Researcher: The site on this DUF2147 domain-containing protein from Candidatus Opimibacter skivensis is mostly strands, with greasy side chains mixed among polar and charged ones. How does a nanobody cover the former without stranding the latter away from water?

The target is: MKTLLSTLIFFLMGLTSIYPQDYSLVGTWQGTKDGETGKFIFDKKGYAIMDQGGEKIGGKKYIAQGMTLKVIYDVNPTTDPKTIDFIIKKVDDDTEITRMVGIYKFVNEKTLILNLNTLDKVRPRKFDPHGEDQIVLSKIR

The starting nanobody is: QVQLVETGGGLVQPGGSLRLSCTASGFTSGTLFMTWYRQAPGKQRELVAVIMVFLGGTNYTDSVRGRFTISRDNTKNMVYLQMNSLKPEDTAVYYCNVFLSDSWGQGTQVTVSS

The two are predicted to dock like this:
Amino acid sequence: MKTLLSTLIFFLMGLTSIYPQDYSLVGTWQGTKDGETGKFIFDKKGYAIMDQGGEKIGGKKYIAQGMTLKVIYDVNPTTDPKTIDFIIKKVDDDTEITRMVGIYKFVNEKTLILNLNTLDKVRPRKFDPHGEDQIVLSKIR
Amino acid sequence: QVQLVETGGGLVQPGGSLRLSCTASGFTSGTLFMTWYRQAPGKQRELVAVIMVFLGGTNYTDSVRGRFTISRDNTKNMVYLQMNSLKPEDTAVYYCNVFLSDSWGQGTQVTVSS
């Protein structure tokens, strides 16, 4: 009797304790890839900026090819791996131009790993520390 | 308007190499990525390789991965495609493009034949 009840409680408690700790993406994250240094900036309103050497792409408004555009980041932190999309839209009518699909994980509060597929909108399924799509980011703000 | 000029194509034997160049003029800041496409006769234009302007990330279609290398020259608005271990199935007209451009260059013919 006691053993069966203890086993059931342990099984249920084990299931509820599996979920990882969620950290916030909001902030400024710096990374280096192939000798280039850049920043991802995620704000609380869901906009993302890519900043390299003061050259910015994204945010709530930026100009490219005569179009006024915005870049939204959209996450699902409940999947494994966690997913992130960078969605480029027209500001004036909200038309989606394209998106970059990816996965992310926190190593800790200050270290983020990001894997993006820009080729064909096929979401990466796993992290590969030797893969060319992977960017390691450190929180600086 | 973006103007695109592709060069470096030619006739090469299987196993050979070519280096394609693309000069992109008239594009402004805000370009997210630059791409190489190819089109074989009677086929749709297909994506070959992409390079991100931000952090220089690269990606490739599976048929060229490990054989082709995309790169860019930050100071000259140029993108390159180094093509090694060429196969007859790589025969196509190769085009470059930049994010949001709906203009195309004339392309450069690559022919891989014995």

Modeller: Numbering runs sequentially along each chain, not by an antibody scheme. Every structure here is computed, and every change in binding is a prediction rather than a measurement. Initially, the binder's L32 in CDR1 and M52 and F54 in CDR2 cover the patch around target M50 and M100, while CDR3 reaches target Q65 and I97.

Researcher: The first round makes S29->R in CDR1 and F99->L in CDR3. What happens?

Modeller: The modelled interaction gets weaker, so the start remains the running best. Binder position 29 only grazes the target either way. L99 gains a backbone hydrogen bond to target Q65 but leaves target I97, while the binder's L100 shifts from target A64 and Q65 to I97. Neither substitution can be blamed alone.

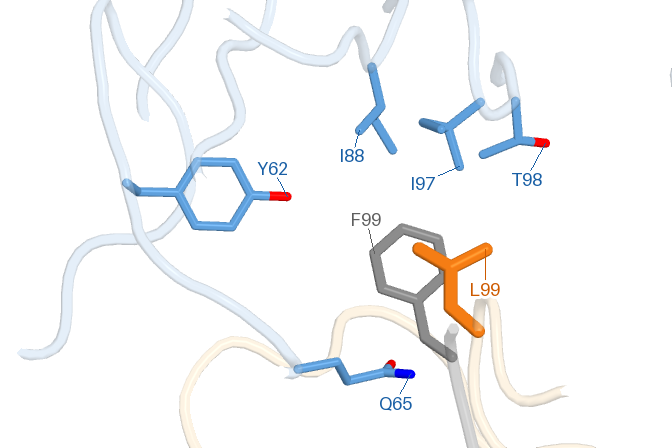
F99->L near target Q65, I97 and T98, with the old side chain gray, the new one orange and target residues blue. Here and below, any dashes link polar atoms that lie close in one sampled model; a bond that most other predictions lack is treated as absent in the text.

Researcher: What about L55->N in CDR2, with F99->H?

Modeller: That pair is predicted to be very harmful, and no reliable bound arrangement emerges. The binder's L55 originally lies against target T37 and G38, and its F99 against I97 and T98. Making both more polar may remove too much hydrophobic cover.

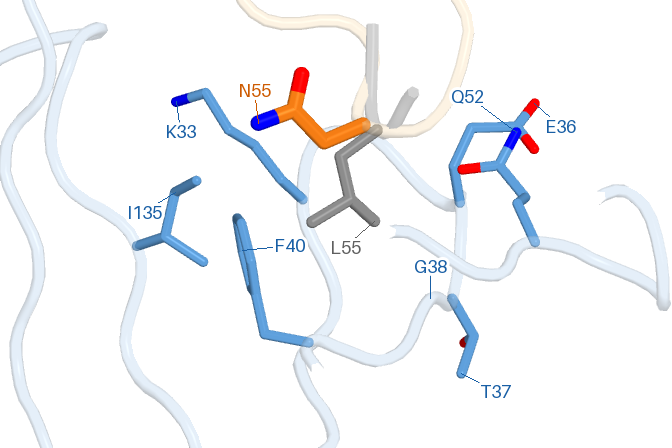
L55->N, laid onto the earlier design's pose, near target T37, G38 and Q52.

Researcher: And L55->H with G57->Y, both in CDR2?

Modeller: Predicted binding weakens. Y57 reaches target Q134 and I135, where glycine only brushed K33. But H55 moves from target T37 and G38 to G31 and I135, losing its backbone hydrogen bond to Q52. The binder's F54 takes over that bond and leaves target G38 and K39, suggesting that the loop is displaced.

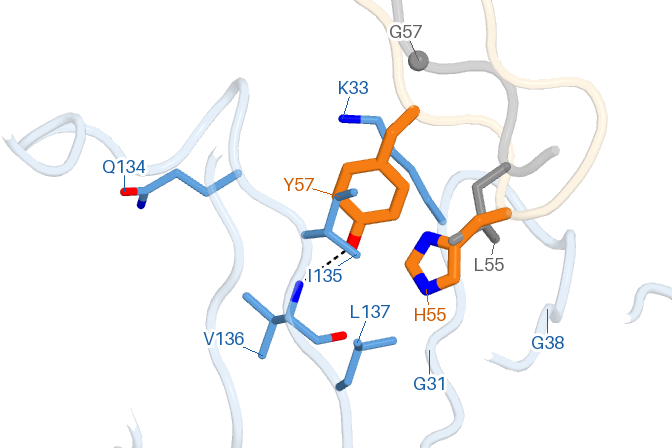
L55->H and G57->Y near target G31, Q134 and I135.

Researcher: Suppose leucine and phenylalanine trade places, with L32->F and F54->L?

Modeller: The modelled interaction gets much weaker. F32 keeps target M50, I57 and I88 and adds Y62 and V71, but L54 loses target K39 and D51, and the binder's M52 leaves target M100. A flat ring may suit the surface at target G38 better than a branched chain, or F32 may crowd its site.

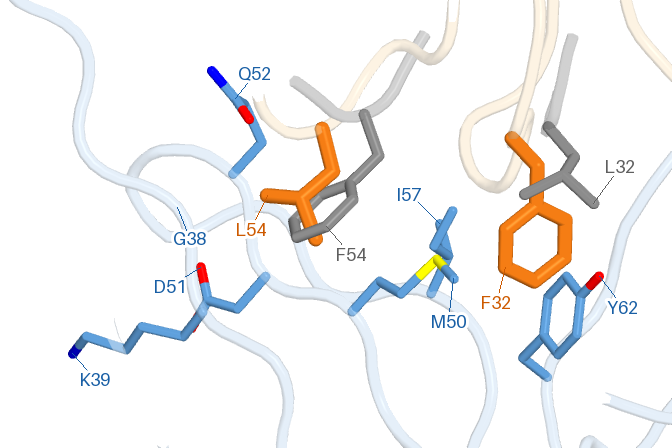
F54->L and L32->F near target G38, M50, I57 and Y62.

Researcher: How does G57->H fare with F99->L?

Modeller: The pair is predicted to be helpful and becomes the running best. H57 lies against target D133 and I135 and hydrogen-bonds to the backbone of L116, as its polar ring allows. The binder's N59 gains hydrogen bonds to target T118. L99 again trades target I97 for a backbone bond to Q65. Since it also appeared in a weaker design, histidine is the likelier contributor, though that is an inference.

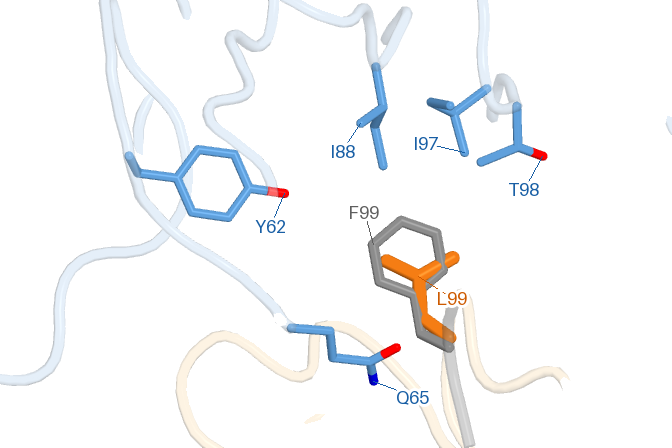
F99->L near target Q65, I97 and T98.

Researcher: From there, what do F54->S and L55->Y do?

Modeller: They weaken the modelled interaction and are dropped. The binder's F54 spans target G38, K39, F40, M50, I135 and L137, whereas serine retains only M50. Y55 takes over part of that surface, apparently without making up for it, and the binder's N59 loses its bonds to target T118.

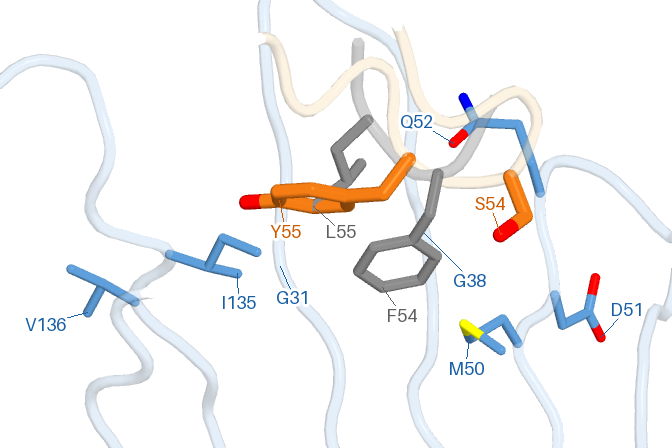
L55->Y and F54->S near target G31, G38, M50 and I135.

Researcher: What comes of F33->L in CDR1 and M52->L in CDR2?

Modeller: The modelled interaction gets stronger, and both are carried forward. L33 touches target T118, where phenylalanine had no stable contact. L52 gives up T118 but keeps target M50 and M100, a good chemical match for leucine. The binder's H57 now rests against target L116 and bonds to the backbone of D133. The leucines may simply fit together better.

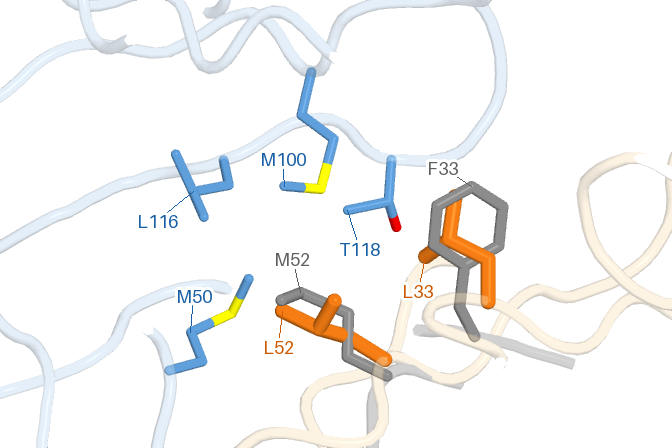
M52->L and F33->L near target M50, M100 and T118.

Researcher: How about L33->V, L52->P and L55->V together?

Modeller: The prediction is a large loss, with no dependable docking. The binder's leucines reached target T118, the methionine patch and the strands around T37, respectively. All the replacements are shorter, and proline also constrains the backbone, so lost reach or a distorted CDR2 could be responsible.

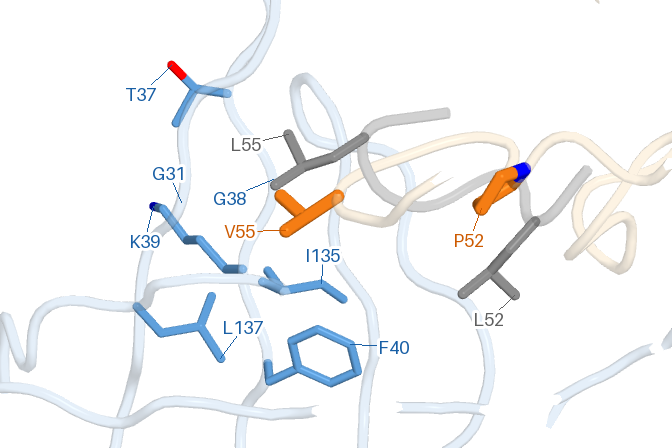
L55->V and L52->P near target G31, T37 and F40.

Researcher: And H57->R with L100->G in CDR3?

Modeller: These are predicted to be harmful. R57 keeps target I135 but leaves L116, bonding to the backbone of E132 and Q134 instead of D133. The binder's N59 loses its bonds to target T118, and its framework R65 loses a salt bridge with target D133. Glycine only skims target Q65, M67 and I97, which L100 covered.

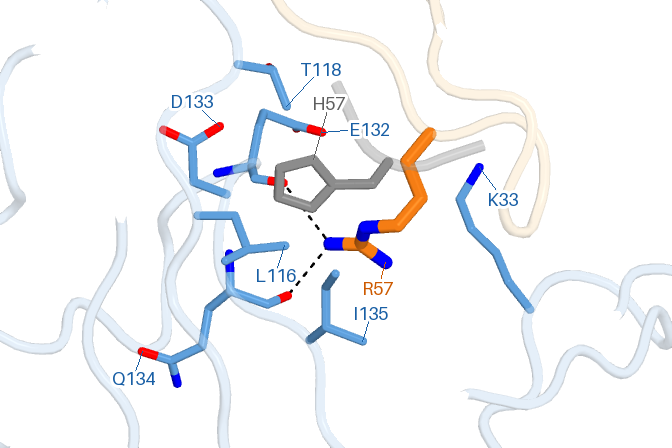
H57->R near target L116, E132, D133 and Q134.

Researcher: What if L52->A accompanies the reversion L99->F?

Modeller: Together they are predicted to be harmless, with no gain, so the running best stands. A52 loses target M50 and M100, but F99 reaches target I88 and M100, and the binder's L33 also meets M100. Neighbours may be filling the space that alanine leaves.

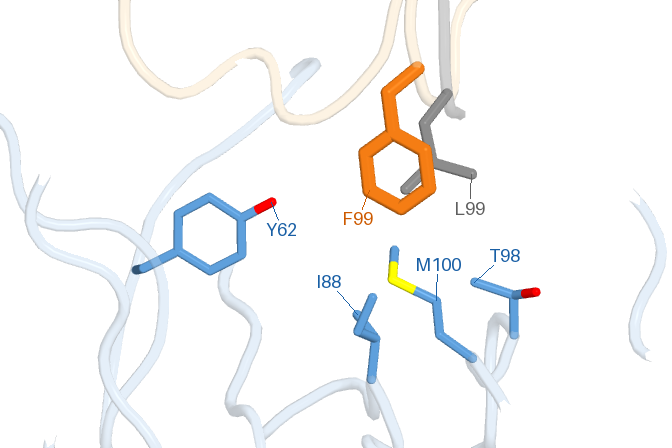
L99->F near target I88, T98 and M100.

Researcher: What follows from S29->R, T31->I and M34->K, all in CDR1?

Modeller: A stronger modelled interaction, and the trio joins the running best. Their own contacts explain little: binder positions 29 and 31 only graze the target, and 34 has no stable contact before or after. Nearby, the binder's F27 and G30 gain backbone hydrogen bonds to target Q65 and E55, respectively, and its V53 meets target I57. The loop may be settling differently.

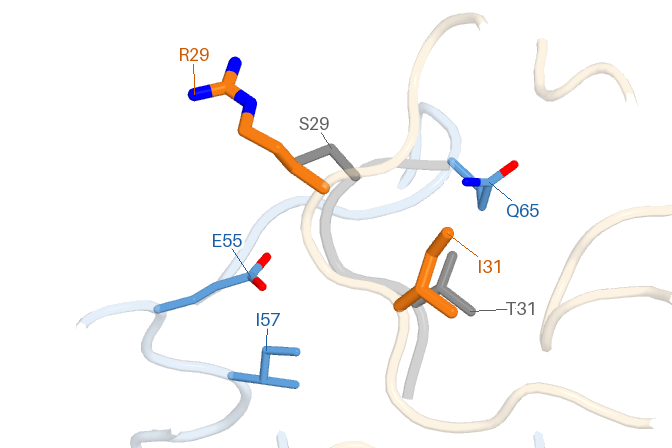
S29->R and T31->I near target E55, I57 and Q65.

Researcher: Does anything change with L32->I and H57->I?

Modeller: Yes, the modelled interaction gets weaker. The binder's I32 keeps target M50, I57 and I88 but loses M100. At binder position 57, isoleucine touches target D133 without histidine's hydrogen bond, and leaves L116 and I135. A purely greasy side chain seems poorly suited to that partly polar spot.

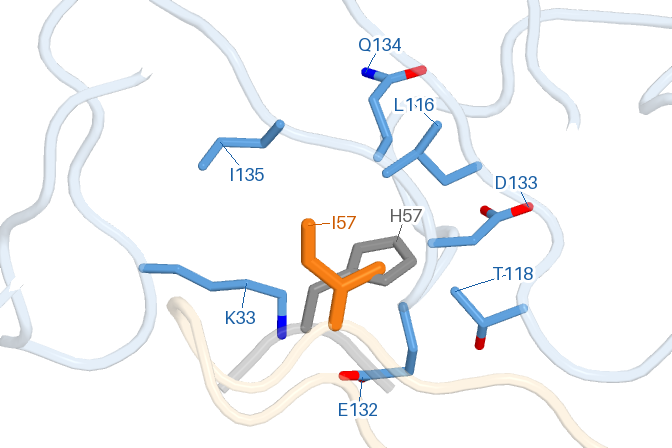
H57->I near target L116, D133 and I135.

Researcher: And L33->P, V50->T and L55->F?

Modeller: That combination is predicted to be very harmful, despite new contacts. P33 adds target M100, and T50 in CDR2 adds a hydrogen bond to target T118. F55 leaves target T32 and T37 for G38, F40, I135 and L137, territory of the binder's F54. Meanwhile, CDR1 loses its backbone bonds to target Q65 and E55, and its L32 leaves target M50. Crowding or proline's rigidity could be the cause.

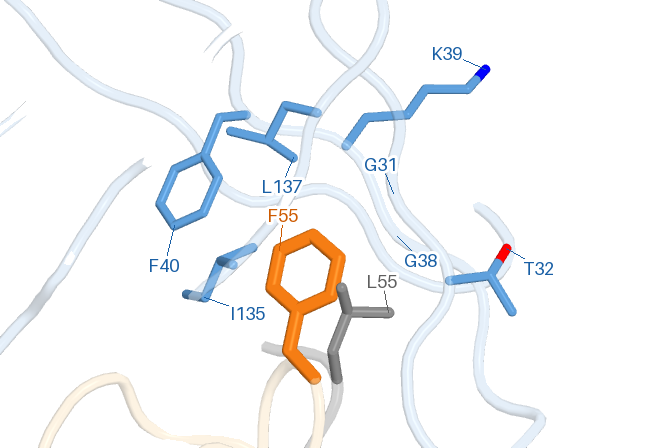
L55->F near target G38, F40, I135 and L137.

Researcher: What do V50->L and H57->T give?

Modeller: A much weaker modelled interaction. The binder's L50 touches target T118 and L119, just as valine does. T57 keeps target I135 but loses L116 and the bond to the D133 backbone. The CDR1 backbone bonds disappear too, so extra bulk at 50 or shorter reach at 57 may shift the whole binder.

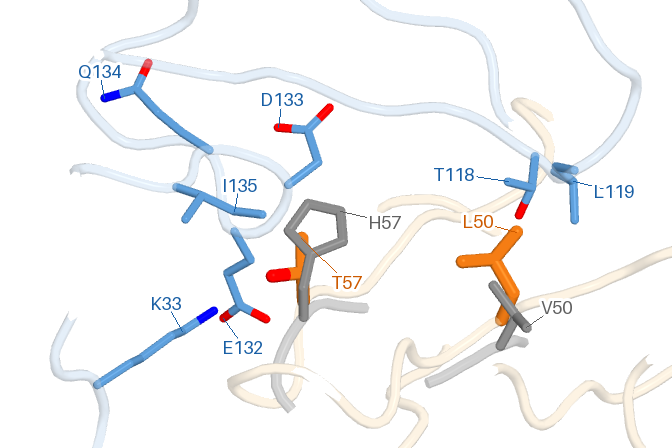
H57->T and V50->L near target T118, L119, D133 and I135.

Researcher: How does L52->R do with L55->F?

Modeller: Predicted binding falls sharply. R52 abandons target M50 and M100 for T118, plausibly because a charge is unwelcome among methionines. F55 again moves toward target G38 and F40, and CDR1 again loses its backbone bonds. Either substitution could be responsible.

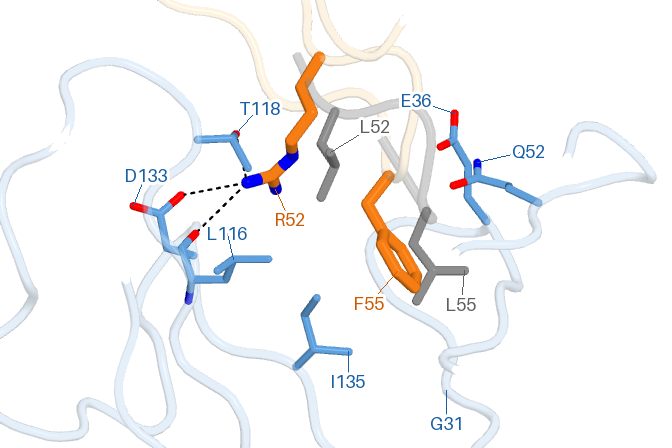
L55->F and L52->R near target G31, T118 and I135.

Researcher: And R29->F with L100->G?

Modeller: The modelled interaction is about unchanged, so neither is kept. Binder position 29 remains peripheral. G100 gives up leucine's close contact with target Q65 and I97, while the binder's V2 gains a backbone bond to Q65, perhaps compensating. This suggests that H57->R was the costlier partner when L100->G appeared earlier.

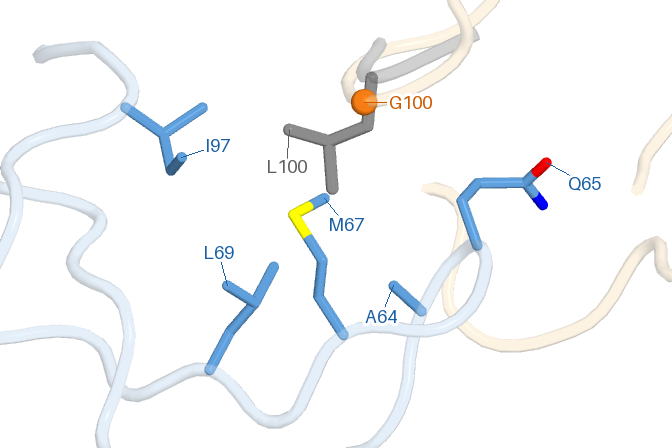
L100->G near target Q65, M67 and I97.

Researcher: Which design comes out best overall?

Modeller: The one from round eleven, carrying S29->R, T31->I, F33->L, M34->K, M52->L, G57->H and F99->L. It is predicted to bind far more strongly than the start, with a confidently modelled interface.

Its sequence is: QVQLVETGGGLVQPGGSLRLSCTASGFTRGILLKTWYRQAPGKQRELVAVILVFLGHTNYTDSVRGRFTISRDNTKNMVYLQMNSLKPEDTAVYYCNVLLSDSWGQGTQVTVSS

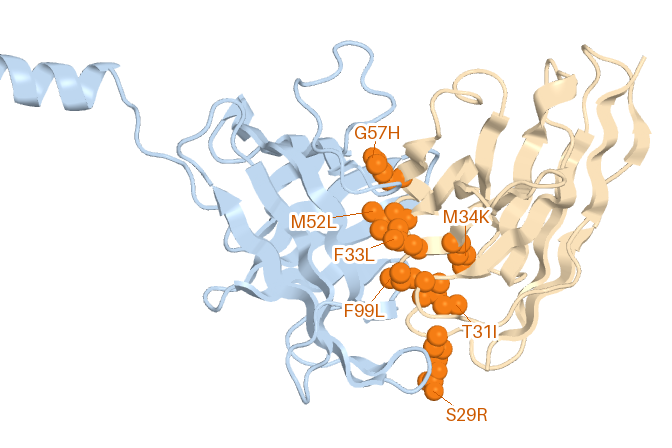
The whole final complex, with the target pale blue, the binder pale orange and side chains that differ from the start as orange spheres.

Researcher: So what does this target want from a binder?

Modeller: The predictions favor a snug hydrophobic centre with polar anchors around it. The binder's L32 and L52 cover target M50 and M100, its aromatic F54 spans the strands around target G38 and F40, and its L55 lies against target T37 while bonding through its backbone to Q52. Compact V50 and L33 meet target T118. At the edge, the binder's H57 combines contact with target L116 and I135 with a hydrogen bond to the D133 backbone, and its N59 bonds to target T118. The CDR1 backbone holds target Q65 and E55, while binder positions 29, 99 and 100 appear more tolerant.

Because substitutions came in groups, the cautions are inferences. The predictions favor keeping the ring at binder position 54, leucine at 55 and histidine at 57, and avoiding charge at 52, proline at 33 or 52, and extra bulk at 32 or 50. Added contacts are no reason to accept a substitution that dislodges its neighbours.